The chemical problem at this site on a bacterial ModE family transcriptional regulator was one of mixed character. Hydrophobic side chains lay among acidic and basic ones, across helices and loops, so a binder had to cover oily surface without stranding a charge. All structures and binding effects described here came from computation, not from experiment.

Target sequence: MRCEIRLLLYDPAGRPFMGVGTLWLLQRIDALASVRQAALDMEMSYPKALRMIQQLENQLGQPVVVRTRGGRAHGGAVLTPFGRGFVEGYIQLIHELQDTADARISGFIRPPG

Starting sequence of the 72-residue minibinder: PNPILSRRYAMLKRIIRAVQRIIRKLIRRRLRAEERGEESGGISFMDFVRLILILRILDRMERRIEELERQQ

In silico complex, binder last:
């Protein structure tokens, strides 16, 4: 038997602001050091990528992505330390929830006696 | 630059990039299906997360190989 846990975070207005799409976008930004290149790699429009980042940052009250002016690729981007911590925390939470579900499900689908 | 070593670096990068392309394609299909409200076709959310983590490792390996290539 297999249990799938999915974690979506919603704002007070009921709009989702964090899930698999945003997780993947942040991973591509981290790998490519560019929001434009990350969006292109995902076949997502650049304005949509910016809106996803803005929505996440609005809900968290902290920057997740900052623009860089220097470095190899002028106008690039990096995850902030807070952004990296958020991504790792989100992934770890999903693992913990999945482990908990796997451990508990056998207890209520198997007859006790 | 050592031509034998340069050829080995090029081969390793080709293999990594081929695997990266496959993983990105799988991830993109799942994401698009989710956006359209379609079922994921048996690839779990945890499998999706695992593929992302594997891709992070491959991206780091590629960068390391490029760094070694520059140092020769």
């Amino acid at each position: 038997m297999r249990c799938e846990i999915r974690l979506l975070l919603y704002d007070p207005a009921g709009r989702p602001f964090m899930g698999v799409g945003t997780l993947w976008l942040l991973q591509r930004i981290d790998a490519l050091a560019s929001v434009r290149q990350a969006a292109l790699d995902m076949e997502m429009s650049y304005p949509k990528a910016l809106r996803m980042i803005q929505q996440l940052e609005n809900q968290l009250g902290q920057p997740v992505v900052v623009r860089t002016r220097g470095g190899r690729a002028h106008g690039g981007a990096v995850l902030t330390p807070f952004g990296r911590g958020f991504v790792e925390g989100y992934i770890q939470l999903i693992h913990e929830l999945q482990d908990t579900a796997d451990a508990r499900i056998s207890g209520f689908i198997r007859p006790p006696g | 630059p050592n031509p034998i070593l340069s050829r080995r670096y090029a081969m390793l990068k080709r293999i990594i990039r081929a695997v990266q392309r496959i993983i990105r394609k799988l991830i993109r299909r799942r994401l698009r299906a989710e956006e359209r409200g379609e079922e994921s076709g048996g690839i779990s959310f945890m499998d999706f997360v695992r593929l992302i983590l594997i891709l992070r490792i491959l991206d780091r390996m590629e960068r390391r190989i490029e760094e070694l290539e520059r140092q020769q």

Each variant was compared with the reference, meaning the best design up to that point. The first reference was the starting design, which could not be placed on the target with confidence.

Once R28Y was made in the binder's first helix, the predicted grip stayed about as tight as the reference's. The tyrosine was modelled against target W24, D41 and M42, hydrogen bonding to W24 and D41 and to the backbone of D41 and M42. Why these contacts brought no gain was unclear, and the replacement was not kept.

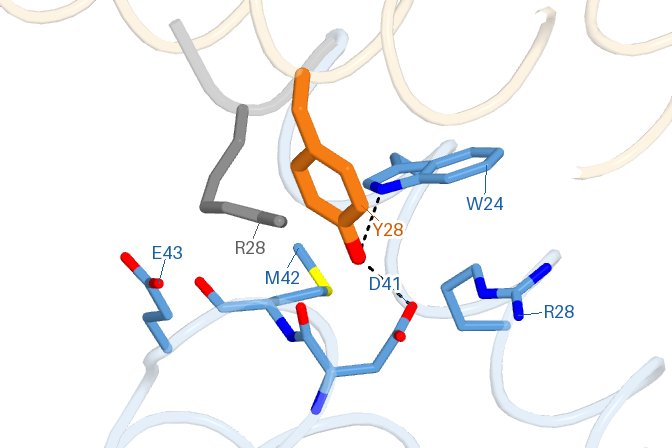
R28Y near target W24, D41 and M42, with the old side chain in gray, the new one in orange and target residues in blue. Dashes in these pictures mark polar contacts in a single prediction; the text follows the consensus of the predictions, so the two can differ.

Benchmarked against the reference, R24N, also in the first helix, ranked far higher for predicted binding. Where the arginine design had lacked a reliable pose, the asparagine packed on target W24 and hydrogen bonded to both W24 and D41. A short, neutral amide probably suited these partners while keeping positive charge away from nearby target R28. This variant became the reference.

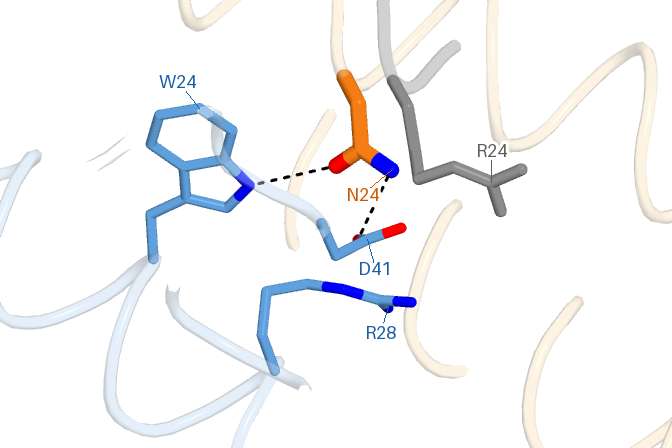
R24N beside target W24, R28 and D41.

The next replacement, N24K, hurt predicted binding. Lysine packed on target W24 and D41 and formed a salt bridge with D41, but it gave up the asparagine's hydrogen bonds and came close to target R28. Repulsion and the lost bonds plausibly outweighed the new ion pair.

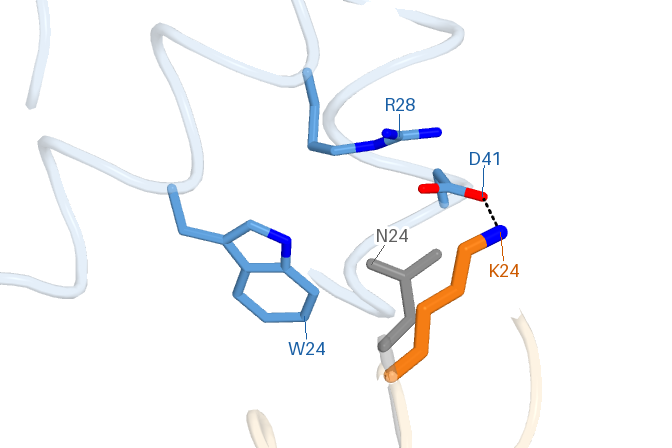
N24K beside target W24, R28 and D41.

When F45Y was introduced into the binder's second helix, predicted binding weakened greatly. Phenylalanine had packed on target I5, R6, L7, V20 and I94. Tyrosine hydrogen bonded to target Y90 and the L7 backbone, and through its own backbone to E4, but no longer packed on I5 or L7. Accommodating the hydroxyl seemed to pull the ring out of a good hydrophobic fit.

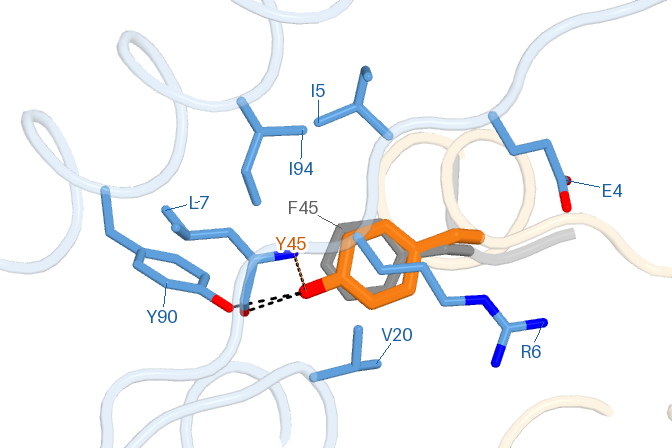
F45Y among target I5, R6, L7, V20, Y90 and I94.

With F45L in place, the binder was expected to hold the target more loosely than the reference did. Leucine retained the packing on target I5, R6 and I94 but lost L7 and V20. Hydrophobicity alone was apparently not enough, and the broader phenyl ring was needed to span the patch.

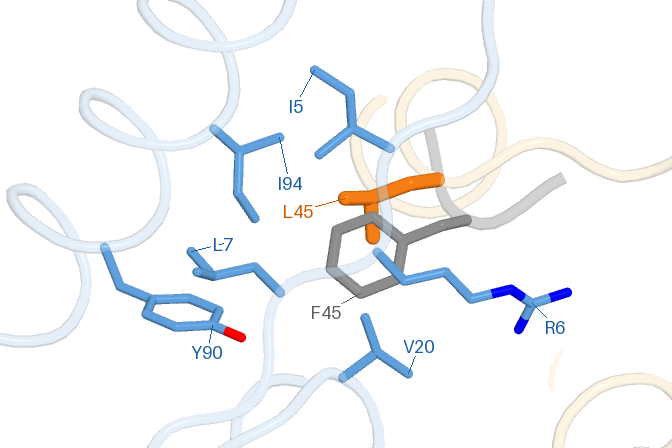
F45L among target I5, R6, L7, V20 and I94.

Set against the reference, R30Y in the first helix ranked lower for predicted binding. The arginine had sat near the like charge of target R6, which the tyrosine only grazed. Removing that apparent repulsion earned little new contact, and binder R63 lost its hydrogen bond to the backbone of target A31.

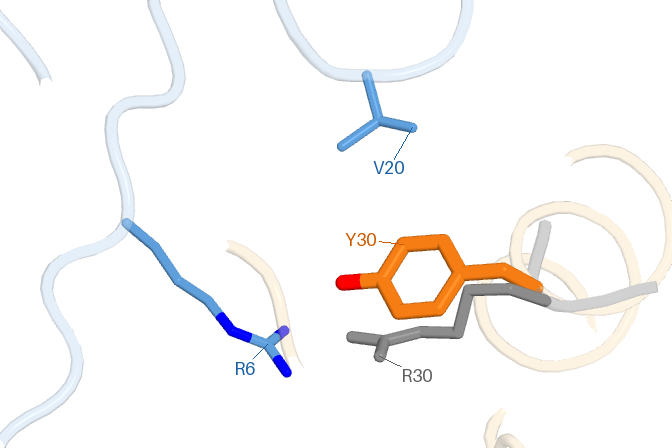
R30Y near target R6 and V20.

Then came R56Y in the second helix, which reduced computed binding. Arginine had packed on and hydrogen bonded to target Q27 while forming a salt bridge with E88. Tyrosine packed on target Q27 and V87 but made neither polar interaction, and binder N24 lost its bond to target D41. Ring packing was probably a poor trade for the charge pairing.

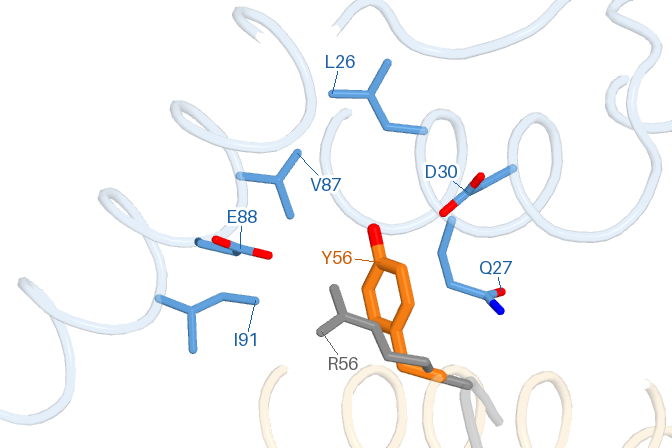
R56Y near target Q27, V87 and E88.

Introducing R30F weakened predicted binding. The arginine's proximity to target R6 was gone, but phenylalanine found no lasting contact, and binder R63 again lost its bond to the target A31 backbone. Both aromatic replacements may have left a ring poorly buried, though the contacts did not settle the cause.

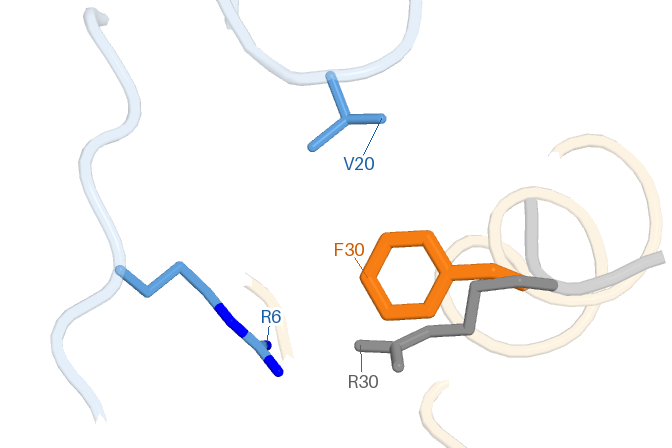
R30F near target R6 and V20.

Once L53F was made in the second helix, the modelled grip was far looser than the reference's. Both side chains packed on target I91, so the ring gained no new partner. Elsewhere, binder F45 lost contact with target L7, and binder R32 lost its salt bridge to target E43. The extra bulk may have shifted how the binder sat.

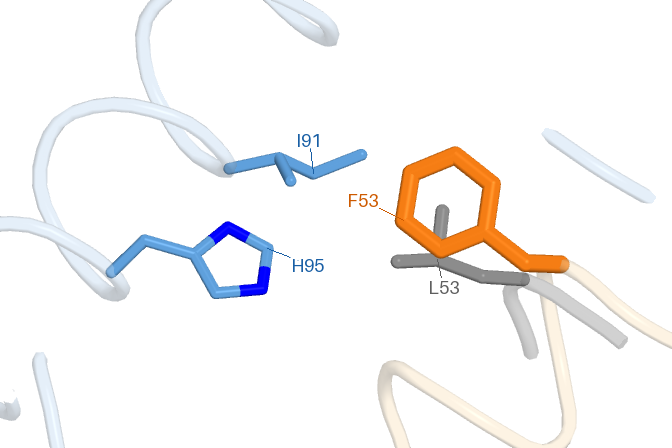
L53F beside target I91 and H95.

Compared with the reference, R28E ranked far lower for predicted binding. The binder's arginine had lain on target W24 and E43 and formed a salt bridge with E43, whereas the glutamate variant could not be confidently positioned. Reversing the charge beside target E43 and D41 likely turned attraction into repulsion.

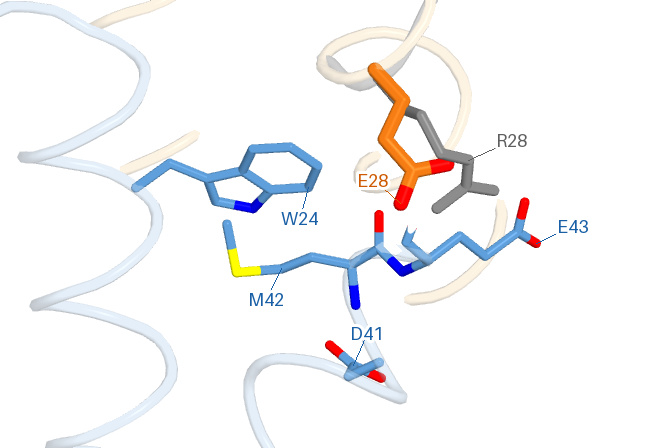
R28E, laid onto the earlier design's pose, near target W24, D41, M42 and E43.

Next was R50I in the second helix, which hurt predicted binding badly. Neither arginine nor isoleucine kept a consistent contact with the target, so direct interactions did not explain the drop. Lost long-range attraction or isoleucine's weaker preference for helices might have contributed.

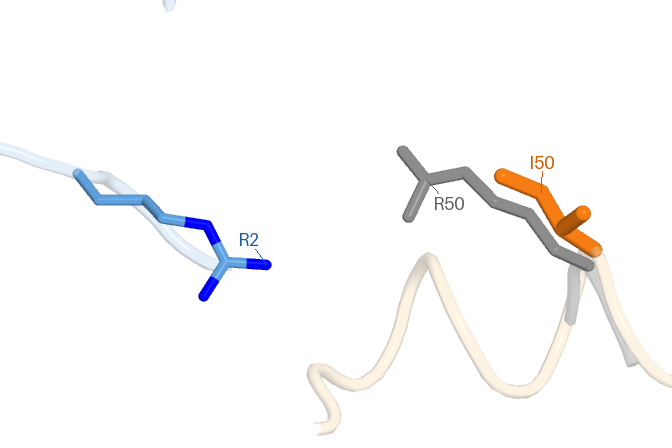
R50I near target R2.

When D59E was introduced into the second helix, expected binding fell sharply. Aspartate had packed on target A31 and formed a salt bridge with target R28, and glutamate kept only the packing. Binder N24, L31 and F45 also lost contacts with target D41, V20 and L7, respectively. The longer side chain may have fitted poorly and disturbed the wider interface.

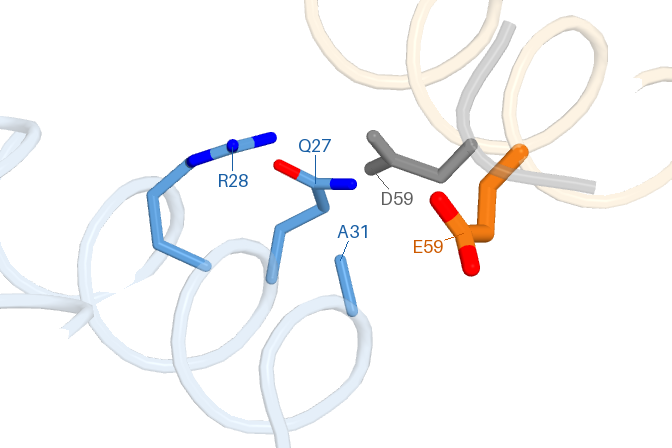
D59E beside target Q27, R28 and A31.

With D59S, the binder was predicted to grip more tightly than the reference did. Serine also gave up the salt bridge to target R28, but it stayed on A31 and hydrogen bonded to Q27. The backbone of binder L55 gained a bond to target Q27, while binder R56 let go of that residue. Small size and a suitable hydrogen bond therefore seemed to matter more here than the ion pair. This variant, carrying R24N/D59S, became the reference.

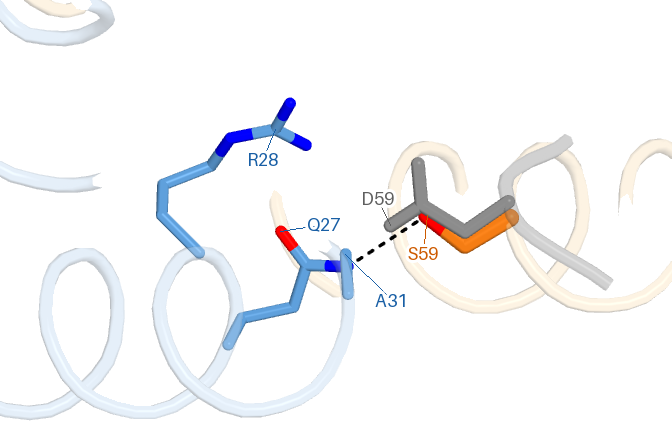
D59S beside target Q27, R28 and A31.

Benchmarked against this new reference, R50D ranked far lower for predicted binding. In this background the arginine formed a salt bridge with target E4. Aspartate instead hydrogen bonded to target H95, and binder S44 and M46 both lost their contacts with target E4. Together with the isoleucine result, this suggested that positive charge was useful here even when no stable ion pair was modelled.

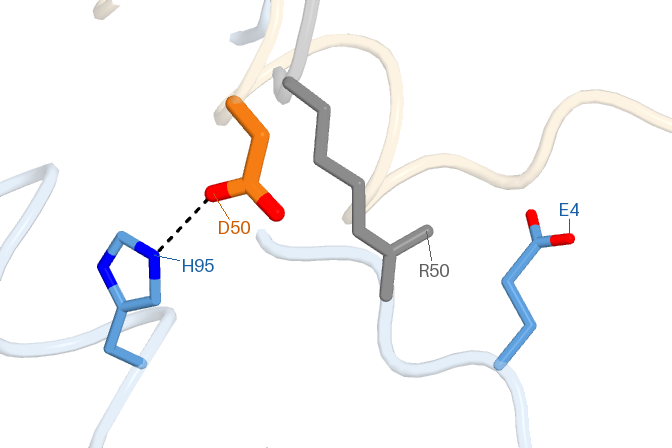
R50D near target E4 and H95.

F45Y, now made alongside S59, did great harm to computed binding. Phenylalanine had packed on target R6, L7, V20 and I94. Tyrosine kept R6 and V20 and added I5 and E4, including a hydrogen bond from its backbone to E4, but lost L7 and I94. Every replacement at this position had given up packing on target L7, which pointed to a close fit for the plain phenyl ring.

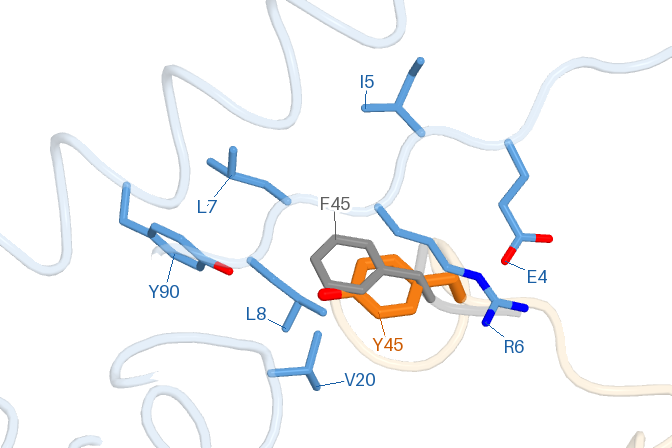
F45Y in the S59 background, among target E4, I5, R6, L7 and V20.

On introducing I52S into the second helix, predicted binding became much weaker. Isoleucine had rested on target L23, W24 and Q27, while the serine variant had no dependable placement. A small polar side chain presumably could not cover this largely hydrophobic surface.

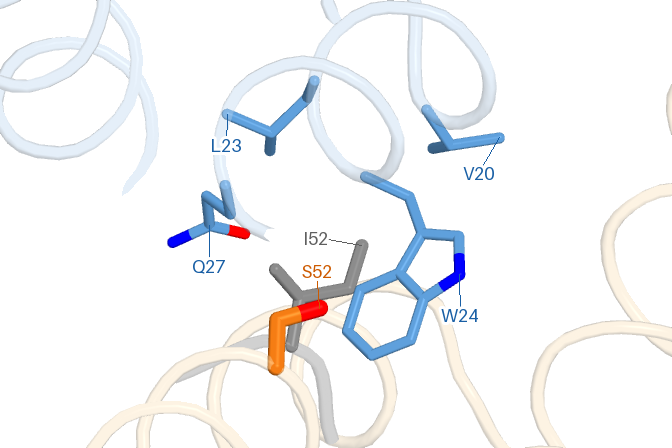
I52S near target L23, W24 and Q27.

Once N24K was made in the S59 background, the expected grip was far looser than the reference's. Lysine again exchanged the hydrogen bonds to target W24 and D41 for a D41 salt bridge close to target R28, and this time it also lost the packing on W24. Like arginine, it seemed too long and too positive for the spot.

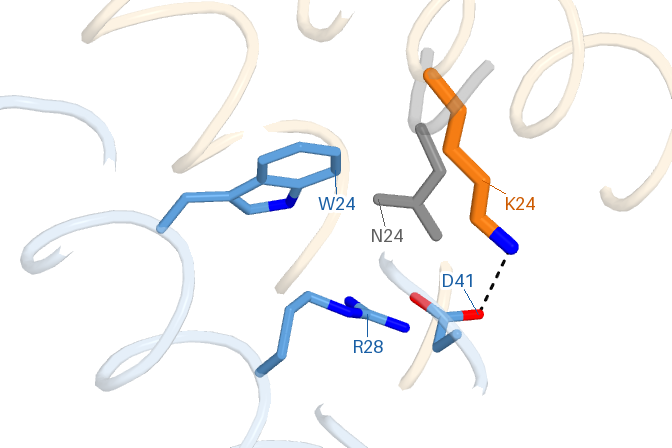
N24K in the S59 background, beside target W24, R28 and D41.

The best design overall was R24N/D59S, which had a confidently modelled interface and far better predicted binding than the start.

Final sequence: PNPILSRRYAMLKRIIRAVQRIINKLIRRRLRAEERGEESGGISFMDFVRLILILRILSRMERRIEELERQQ

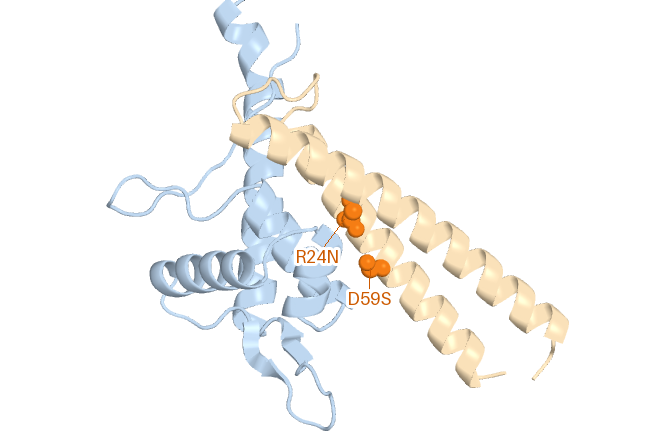
The final complex, with the target in pale blue, the binder in pale orange and the side chains that differ from the start as orange spheres.

For this target, the predictions favored a closely fitted hydrophobic center. That meant phenylalanine at binder position 45 against target L7, V20 and I94, isoleucine at 52 against target L23 and W24, and leucine at 53 against target I91. Binder I27, L31, M46 and F48 added packing in the model but were never varied.

Around that center, the predictions favored short, neutral hydrogen bonders, with asparagine at binder position 24 for target W24 and D41, and serine at 59 for target Q27. They also favored keeping binder R28, R50 and R56 opposite target E43, E4 and E88, respectively, and arginine over an aromatic ring at binder position 30. They argued against long cations at binder position 24, acids at 28 or 50, isoleucine at 50, glutamate at 59, tyrosine at 56, tyrosine or leucine at 45, serine at 52 and extra bulk at 53.